Interviewer: The target is a PilZ domain-containing protein from Rhizobiaceae: MEQPDRRRQPRLRALKAGRAILPGGHSTFDCMIRNLSPLGAKVSFESTADIPPQFRLRLEDGTTHDCAVKWRSPREIGVEFLDALAS

The starting binder is a nanobody: QVQLVESGGGSVQPGESLRLSCQASGRSISLFLMAWYRQAPGKQRELVARITRHGYTSYGDSAWGRFTISRDNTRNTVYLQMTSLNVEDTAVYYCNGYTAKDGDFGEADEYWGRGTQVTVSS

In silico complex, binder last:
Amino acid sequence: MEQPDRRRQPRLRALKAGRAILPGGHSTFDCMIRNLSPLGAKVSFESTADIPPQFRLRLEDGTTHDCAVKWRSPREIGVEFLDALAS
Amino acid sequence: QVQLVESGGGSVQPGESLRLSCQASGRSISLFLMAWYRQAPGKQRELVARITRHGYTSYGDSAWGRFTISRDNTRNTVYLQMTSLNVEDTAVYYCNGYTAKDGDFGEADEYWGRGTQVTVSS
Repeated sequence: MEQPDRRRQPRLRALKAGRAILPGGHSTFDCMIRNLSPLGAKVSFESTADIPPQFRLRLEDGTTHDCAVKWRSPREIGVEFLDALAS
Repeated sequence: QVQLVESGGGSVQPGESLRLSCQASGRSISLFLMAWYRQAPGKQRELVARITRHGYTSYGDSAWGRFTISRDNTRNTVYLQMTSLNVEDTAVYYCNGYTAKDGDFGEADEYWGRGTQVTVSS
């Protein structure tokens, strides 16, 4: 079976799409995961102005983390995961 | 530099209990996510238990209801209390820790102990 050259994939594996789910569950924001560890993540948004101090982060694989904002810039948020779930 | 040293492993009969300890040195574990993993012969390493620096815990499916992770930050030690042991719990048990690199929770420094053997046999 002929396969395309897999080394030419357009997407870096370290950059993952995510979704911030705000308290109440009715508002969400698309984001990109820049760094990820069992402790937390660095997450970029188009704008961070409307992201609350705590929110839930949903990853592409369906994993969800309870997040506390540790620092914020106009387009990036560093979060600590408050839960102990394996990612 | 952080070192993690496990102790408390040994041979026991089914139904018995063991308490594993993980002594850390070099840095305080008060800032660490700590965990126990295990690896049985021919199997992949699997999560047994995790405890956050805030005290929240989670357990792998094989450990739920029987094992308890706890931490004593003043002794710089993490424990795994194992009860109702069975033969399938035979494995090398590893202590694991993560801490944020320069305050960046997305880039963690990871540490592993050398492991302690637990053998359950009749």

Where do they meet?

Designer: All structures and outcomes here are model predictions, not measurements. Numbering runs sequentially along each chain. The binder's CDR3 lies along target N35 to G40, where its F105 makes backbone hydrogen bonds. Binder L33 and Y98 cover target P38 and L39, while CDR2 meets target E80 and the C-terminal tail.

Interviewer: Will R50T+T52N+Y56L let the binder engage the target more strongly?

Designer: Yes, stronger binding is predicted, making this mutant the baseline. Binder position 50 trades a hydrogen bond to target L85's backbone for packing on A86. Position 52 goes from packing to hydrogen bonding with the backbone of target L82 and A84, and the previously peripheral 56 rests on target D83 and L85. Short polar side chains may suit the tail's exposed backbone, though no replacement is isolated.

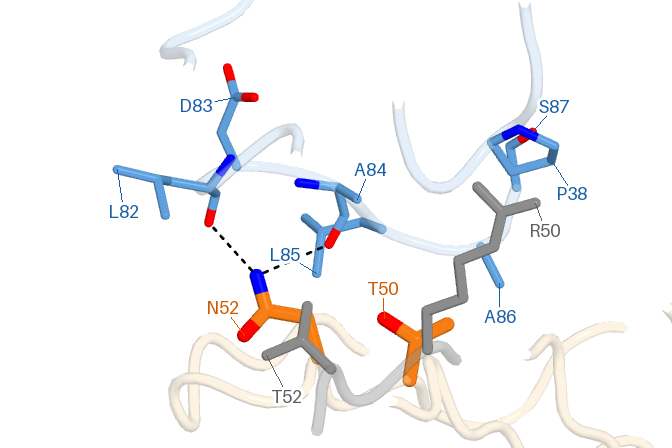
R50T+T52N beside target L82 to A86, with old side chains gray, new ones orange and target residues blue. Each close-up shows one of several predicted models, with close polar atoms joined by dashes; the discussion ignores those that don't recur across predictions.

Interviewer: Might L33F+D104F+G106E be expected to bind more poorly?

Designer: Yes, far poorer binding is expected, with no reliable pose. In the baseline, binder L33 touches target L39, L85 and A86, D104 grazes target N35, and G106 bonds to target L36's backbone. Larger residues at 33 or 106 could crowd these contacts.

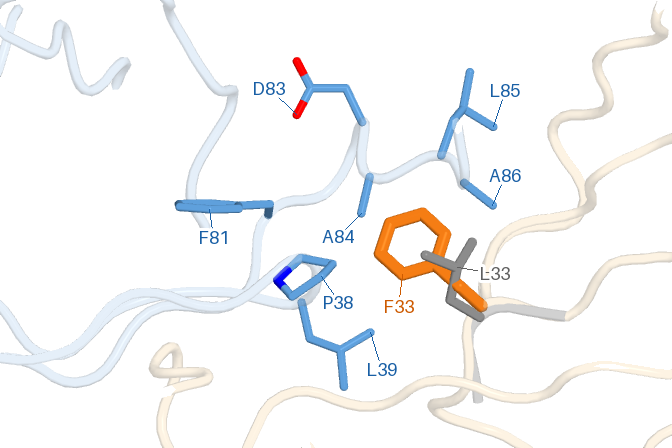
L33F overlaid on the baseline pose, near target L39, L85 and A86.

Interviewer: Where does T50L land relative to the baseline?

Designer: Far below it, with no dependable complex predicted. The threonine packs against target A86. Leucine is longer and lacks a hydroxyl, so it may fit poorly beside the tail's backbone.

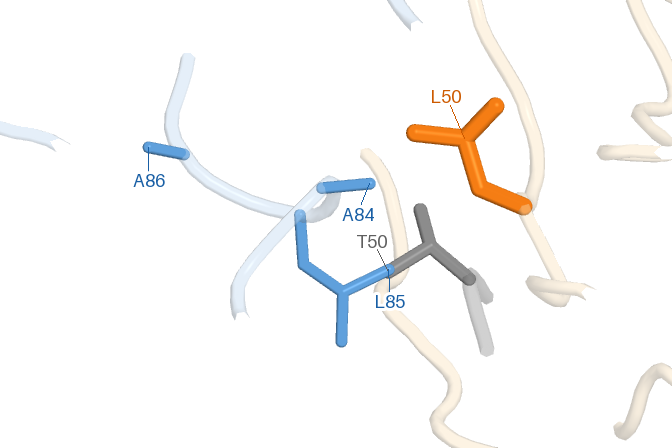
T50L beside target A84, L85 and A86.

Interviewer: Does the nanobody bind better with L33E+A100S?

Designer: No, it is predicted to bind far worse, and its placement is uncertain. Binder A100 only brushes target L39, so the likelier cause is putting a charge at 33, among target L39, L85 and A86, all nonpolar.

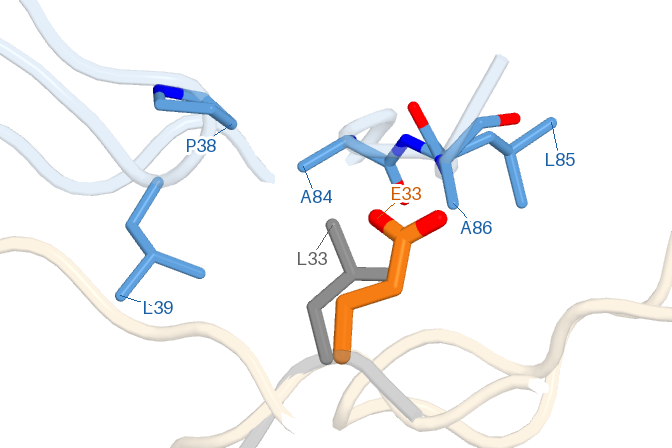
L33E overlaid on the baseline pose, near target P38, L39 and L85.

Interviewer: Will L56K+T99I strengthen engagement?

Designer: Yes, it should, and both replacements carry forward. Binder K56 keeps contact with target D83 and exchanges L85 for A84, while position 99 still only skims target L39. Binder T50 gains a hydrogen bond to target A84's backbone. Lysine may complement the acidic D83, though no salt bridge appears and the credit is shared.

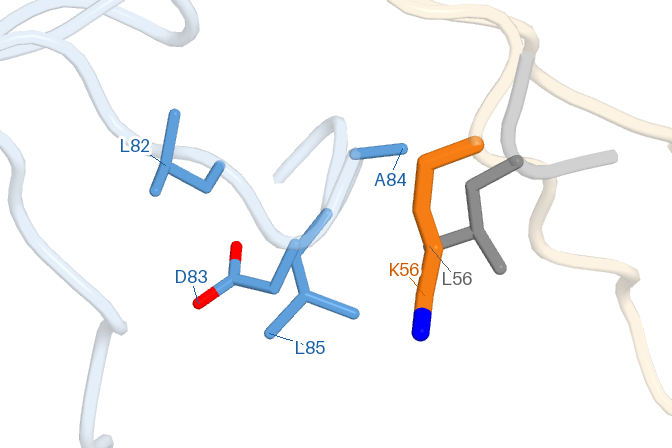
L56K beside target D83, A84 and L85.

Interviewer: Might N52L+Y98H+A108V bind more poorly?

Designer: Yes, much poorer binding is expected, without a credible pose. Leucine cannot reproduce binder N52's side-chain hydrogen bonding, which may cost the link to target L82. The other replacements alter residues that pack on target L39, so any could contribute.

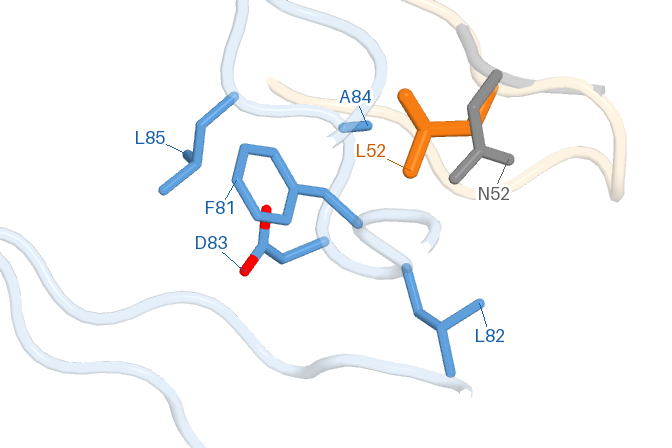
N52L overlaid on the baseline pose, near target L82 and A84.

Interviewer: Where does S58A+D104N land?

Designer: On par in the prediction, so the baseline stays. Binder position 58 goes from grazing target A84 to packing against it, and 104 swaps a faint contact with target N35 for one with W71. Both seem peripheral enough to accept modest changes.

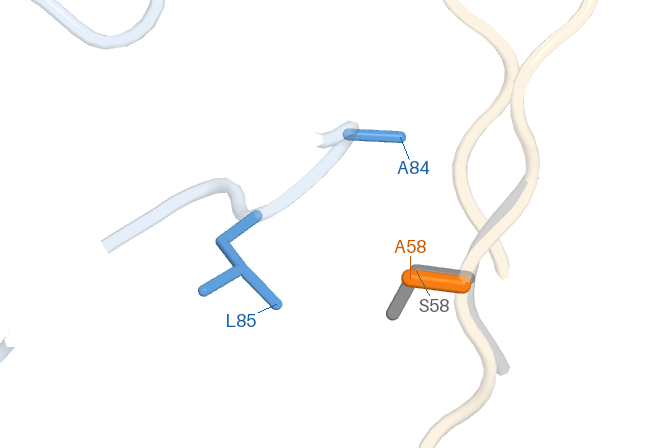
S58A beside target A84 and L85.

Interviewer: Is binding better with Y98A+G103Y+G106L?

Designer: No, it is predicted to be far worse, with no settled pose. Alanine removes the ring covering target P38 and L39. The other replacements put bulk where flexible glycines skim the target, 103 by W71 and 106 by N35 and K42. Lost packing and crowding are both plausible.

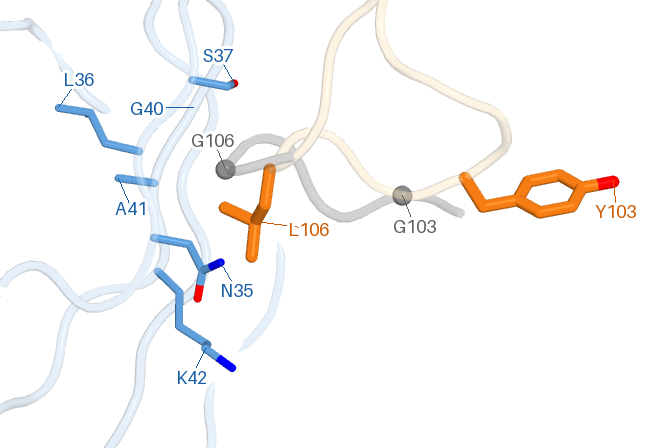
G103Y+G106L with target N35, L36, A41 and K42.

Interviewer: Will R53I+A108P make the binder engage more strongly?

Designer: No, far less strongly in the model, which cannot place it reliably. Binder R53 sits near the like-charged target K70, but removing it also sacrifices a salt bridge to target E80. Proline may additionally distort CDR3 where A108 meets target L39.

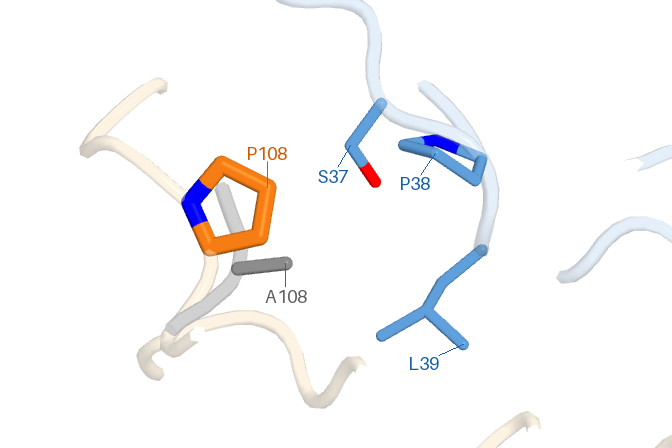
A108P overlaid on the baseline pose, near target S37, P38 and L39.

Interviewer: Might S58W+Y98F weaken binding?

Designer: Yes, a large loss is expected, and no convincing pose emerges. Tryptophan may crowd target A84 and L85, which the serine only brushes. Phenylalanine keeps a ring for target P38 and L39, but the missing hydroxyl's effect cannot be separated out.

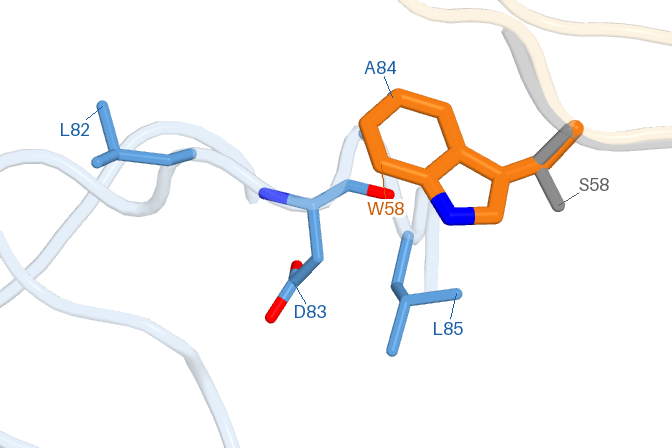
S58W overlaid on the baseline pose, near target A84 and L85.

Interviewer: Where does S58W+A100W fall against the baseline?

Designer: Far below it, again with no trustworthy complex predicted. Binder A100, at the edge of target L39, becomes much bulkier. The replacement shared with the previous mutant casts suspicion on S58W without isolating it.

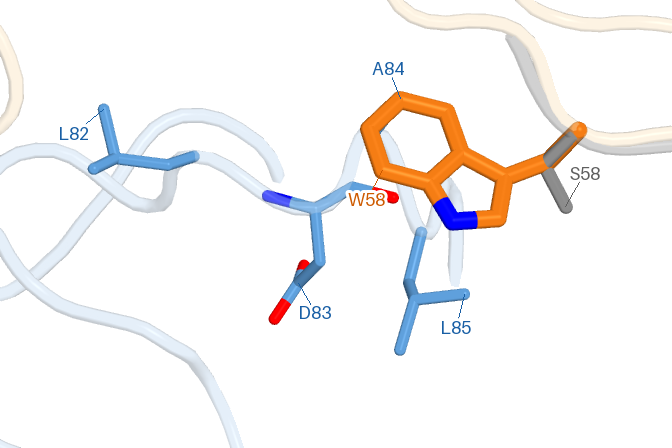
S58W overlaid on the baseline pose, along target L82 to L85.

Interviewer: Does it bind better with S58V?

Designer: No, predicted binding is about the same, and the serine stays. Valine turns glancing contacts with target A84 and L85 into packing, so a small branched group apparently fits but adds little.

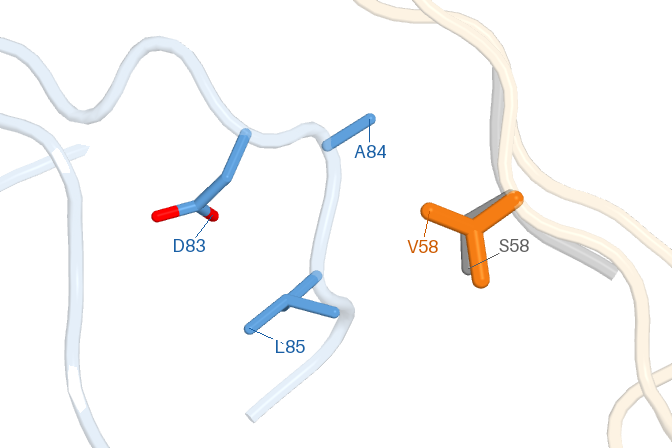
S58V beside target D83, A84 and L85.

Interviewer: Will G106A let it engage more strongly?

Designer: Yes, far more strongly by prediction, and this becomes the baseline. Where glycine only skims the target's strands, alanine packs on N35, A41 and K42. Its methyl probably fills a small gap and may steady the loop. Binder L33, L47 and T50 also gain packing on the tail, although some contacts go, including L33's with target P38.

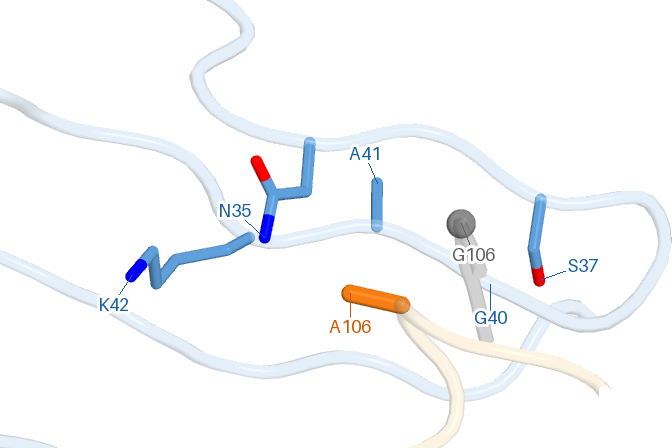
G106A near target N35, A41 and K42, with the old binder overlaid on the new pose.

Interviewer: Might K56N bind more poorly?

Designer: Yes, poorer binding is expected. The lysine now rests on target L85, whereas asparagine hydrogen bonds to target L82's backbone. The pose shifts, and binder L33 and L47 lose some tail packing, which the new contacts apparently don't repay.

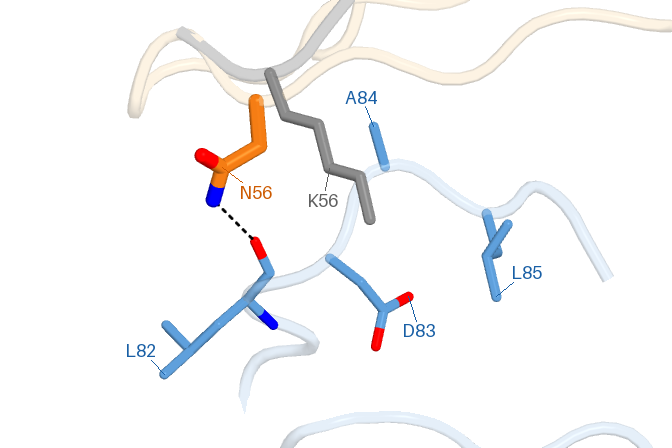
K56N beside target L82 to L85.

Interviewer: Where does A100S+A106F land?

Designer: Far below the baseline in predicted binding. Binder position 100 still grazes target L39, and F106 touches the same target residues as alanine, but L33 and L47 lose contacts with the tail. The ring may be too large for the gap, though the serine could contribute.

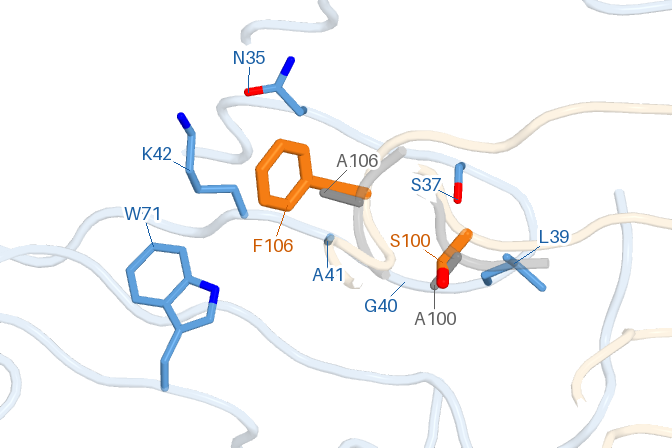
A100S+A106F with target N35, L39, A41 and K42.

Interviewer: Is the target bound better with S58L+D109Y?

Designer: No, modelled binding is worse. Binder position 58 moves its packing from target L85 to A84, and framework L47 loses target A86 and S87. Position 109 makes no lasting contact either way, so leucine may be displacing the tail, though an indirect effect of tyrosine is possible.

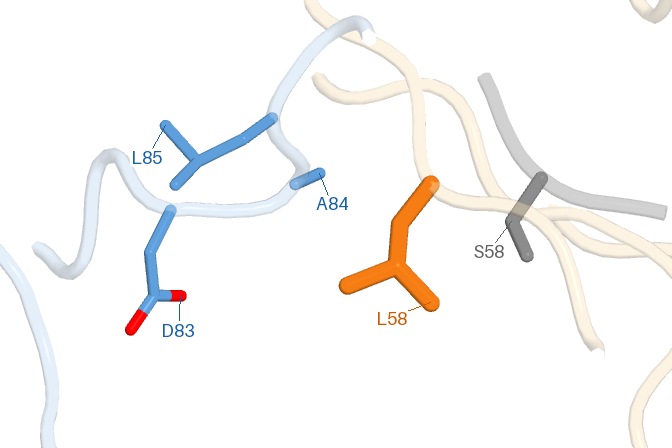
S58L beside target D83, A84 and L85.

Interviewer: Will Y98W strengthen engagement?

Designer: No, it should bind about as strongly, so tyrosine remains. Either ring covers target P38 and L39, suggesting that an aromatic face is what matters. A new hydrogen bond from binder E107 to target N35 brings no evident gain.

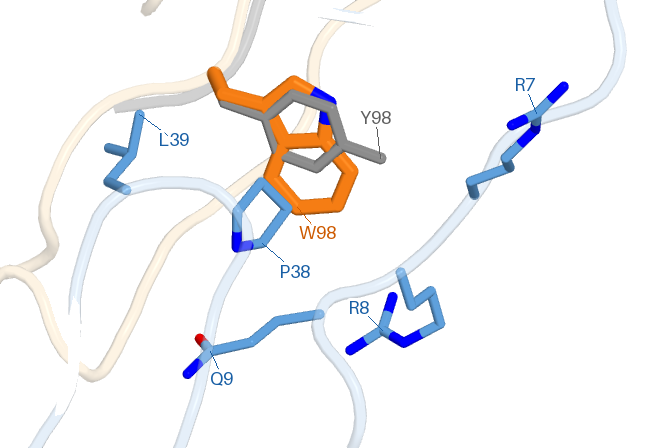
Y98W with target P38, L39 and R7 to Q9.

Interviewer: Might T50R+K56Y+D109E be expected to bind more poorly?

Designer: Yes, weaker binding is predicted. Arginine only brushes the tail, giving up threonine's packing and its hydrogen bond to target A86's backbone. Binder position 56 switches from target L85 to D83, and 109 still has no stable contact. A looser hold on the tail is the likely cause.

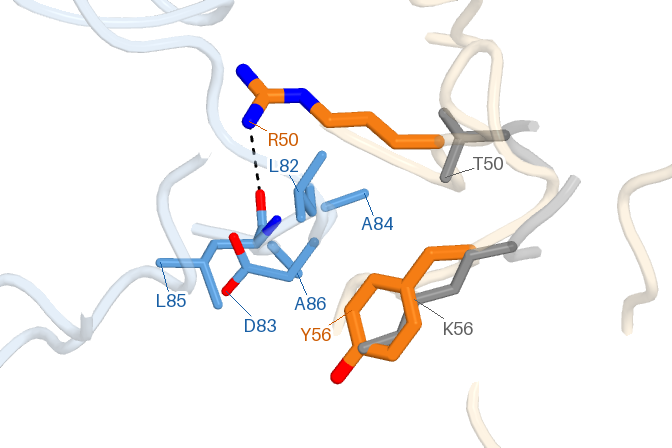
T50R+K56Y beside target D83 to A86.

Interviewer: Where does Y98Q+F105M+D109G land relative to the baseline?

Designer: Far below it, with no reliable pose predicted. Two rings disappear: binder Y98, over target P38 and L39, and binder F105, against target L39, K70 and E80. Flexible side chains probably cover these surfaces less well, and glycine at 109 could loosen the loop.

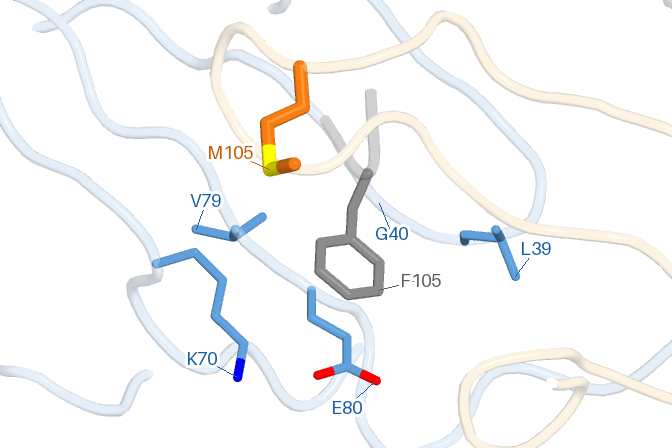
F105M overlaid on the baseline pose, near target L39, K70 and E80.

Interviewer: Which design comes out best?

Designer: The one carrying R50T+T52N+Y56K+T99I+G106A, with a confidently modelled interface and far better predicted binding than the start: QVQLVESGGGSVQPGESLRLSCQASGRSISLFLMAWYRQAPGKQRELVATINRHGKTSYGDSAWGRFTISRDNTRNTVYLQMTSLNVEDTAVYYCNGYIAKDGDFAEADEYWGRGTQVTVSS

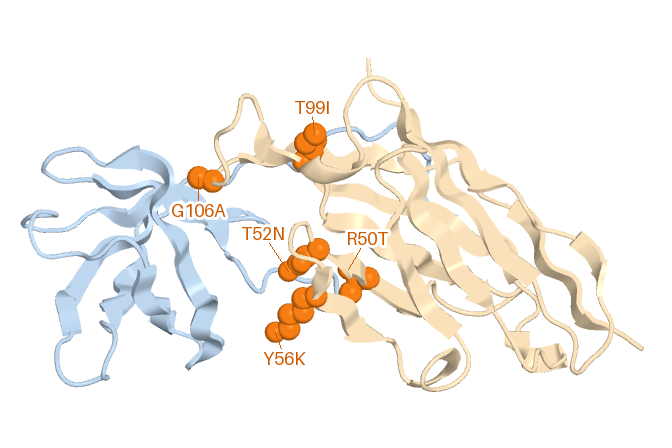
The final complex, with the target pale blue, the binder pale orange and the replaced side chains as orange spheres.

Interviewer: What does this target want from a binder?

Designer: The predictions favor alanine at binder position 106, against target N35, A41 and K42, the clearest single gain. Around target L39 they favor keeping the binder's nonpolar L33, F105 and A108, with tyrosine or tryptophan at 98. Binder R53 and H54 supply polar partners for target E80. Support for these retained residues comes mostly from contacts and combined replacements.

Along the target's tail, they favor short hydrogen-bonding side chains, binder T50 and N52, with lysine at 56, something small at 58 and L47 packing alongside. They disfavor leucine at 50 and asparagine at 56 and, less certainly, charge at 33, bulk at 58 or 106, and loss of the CDR3 rings at 98 and 105.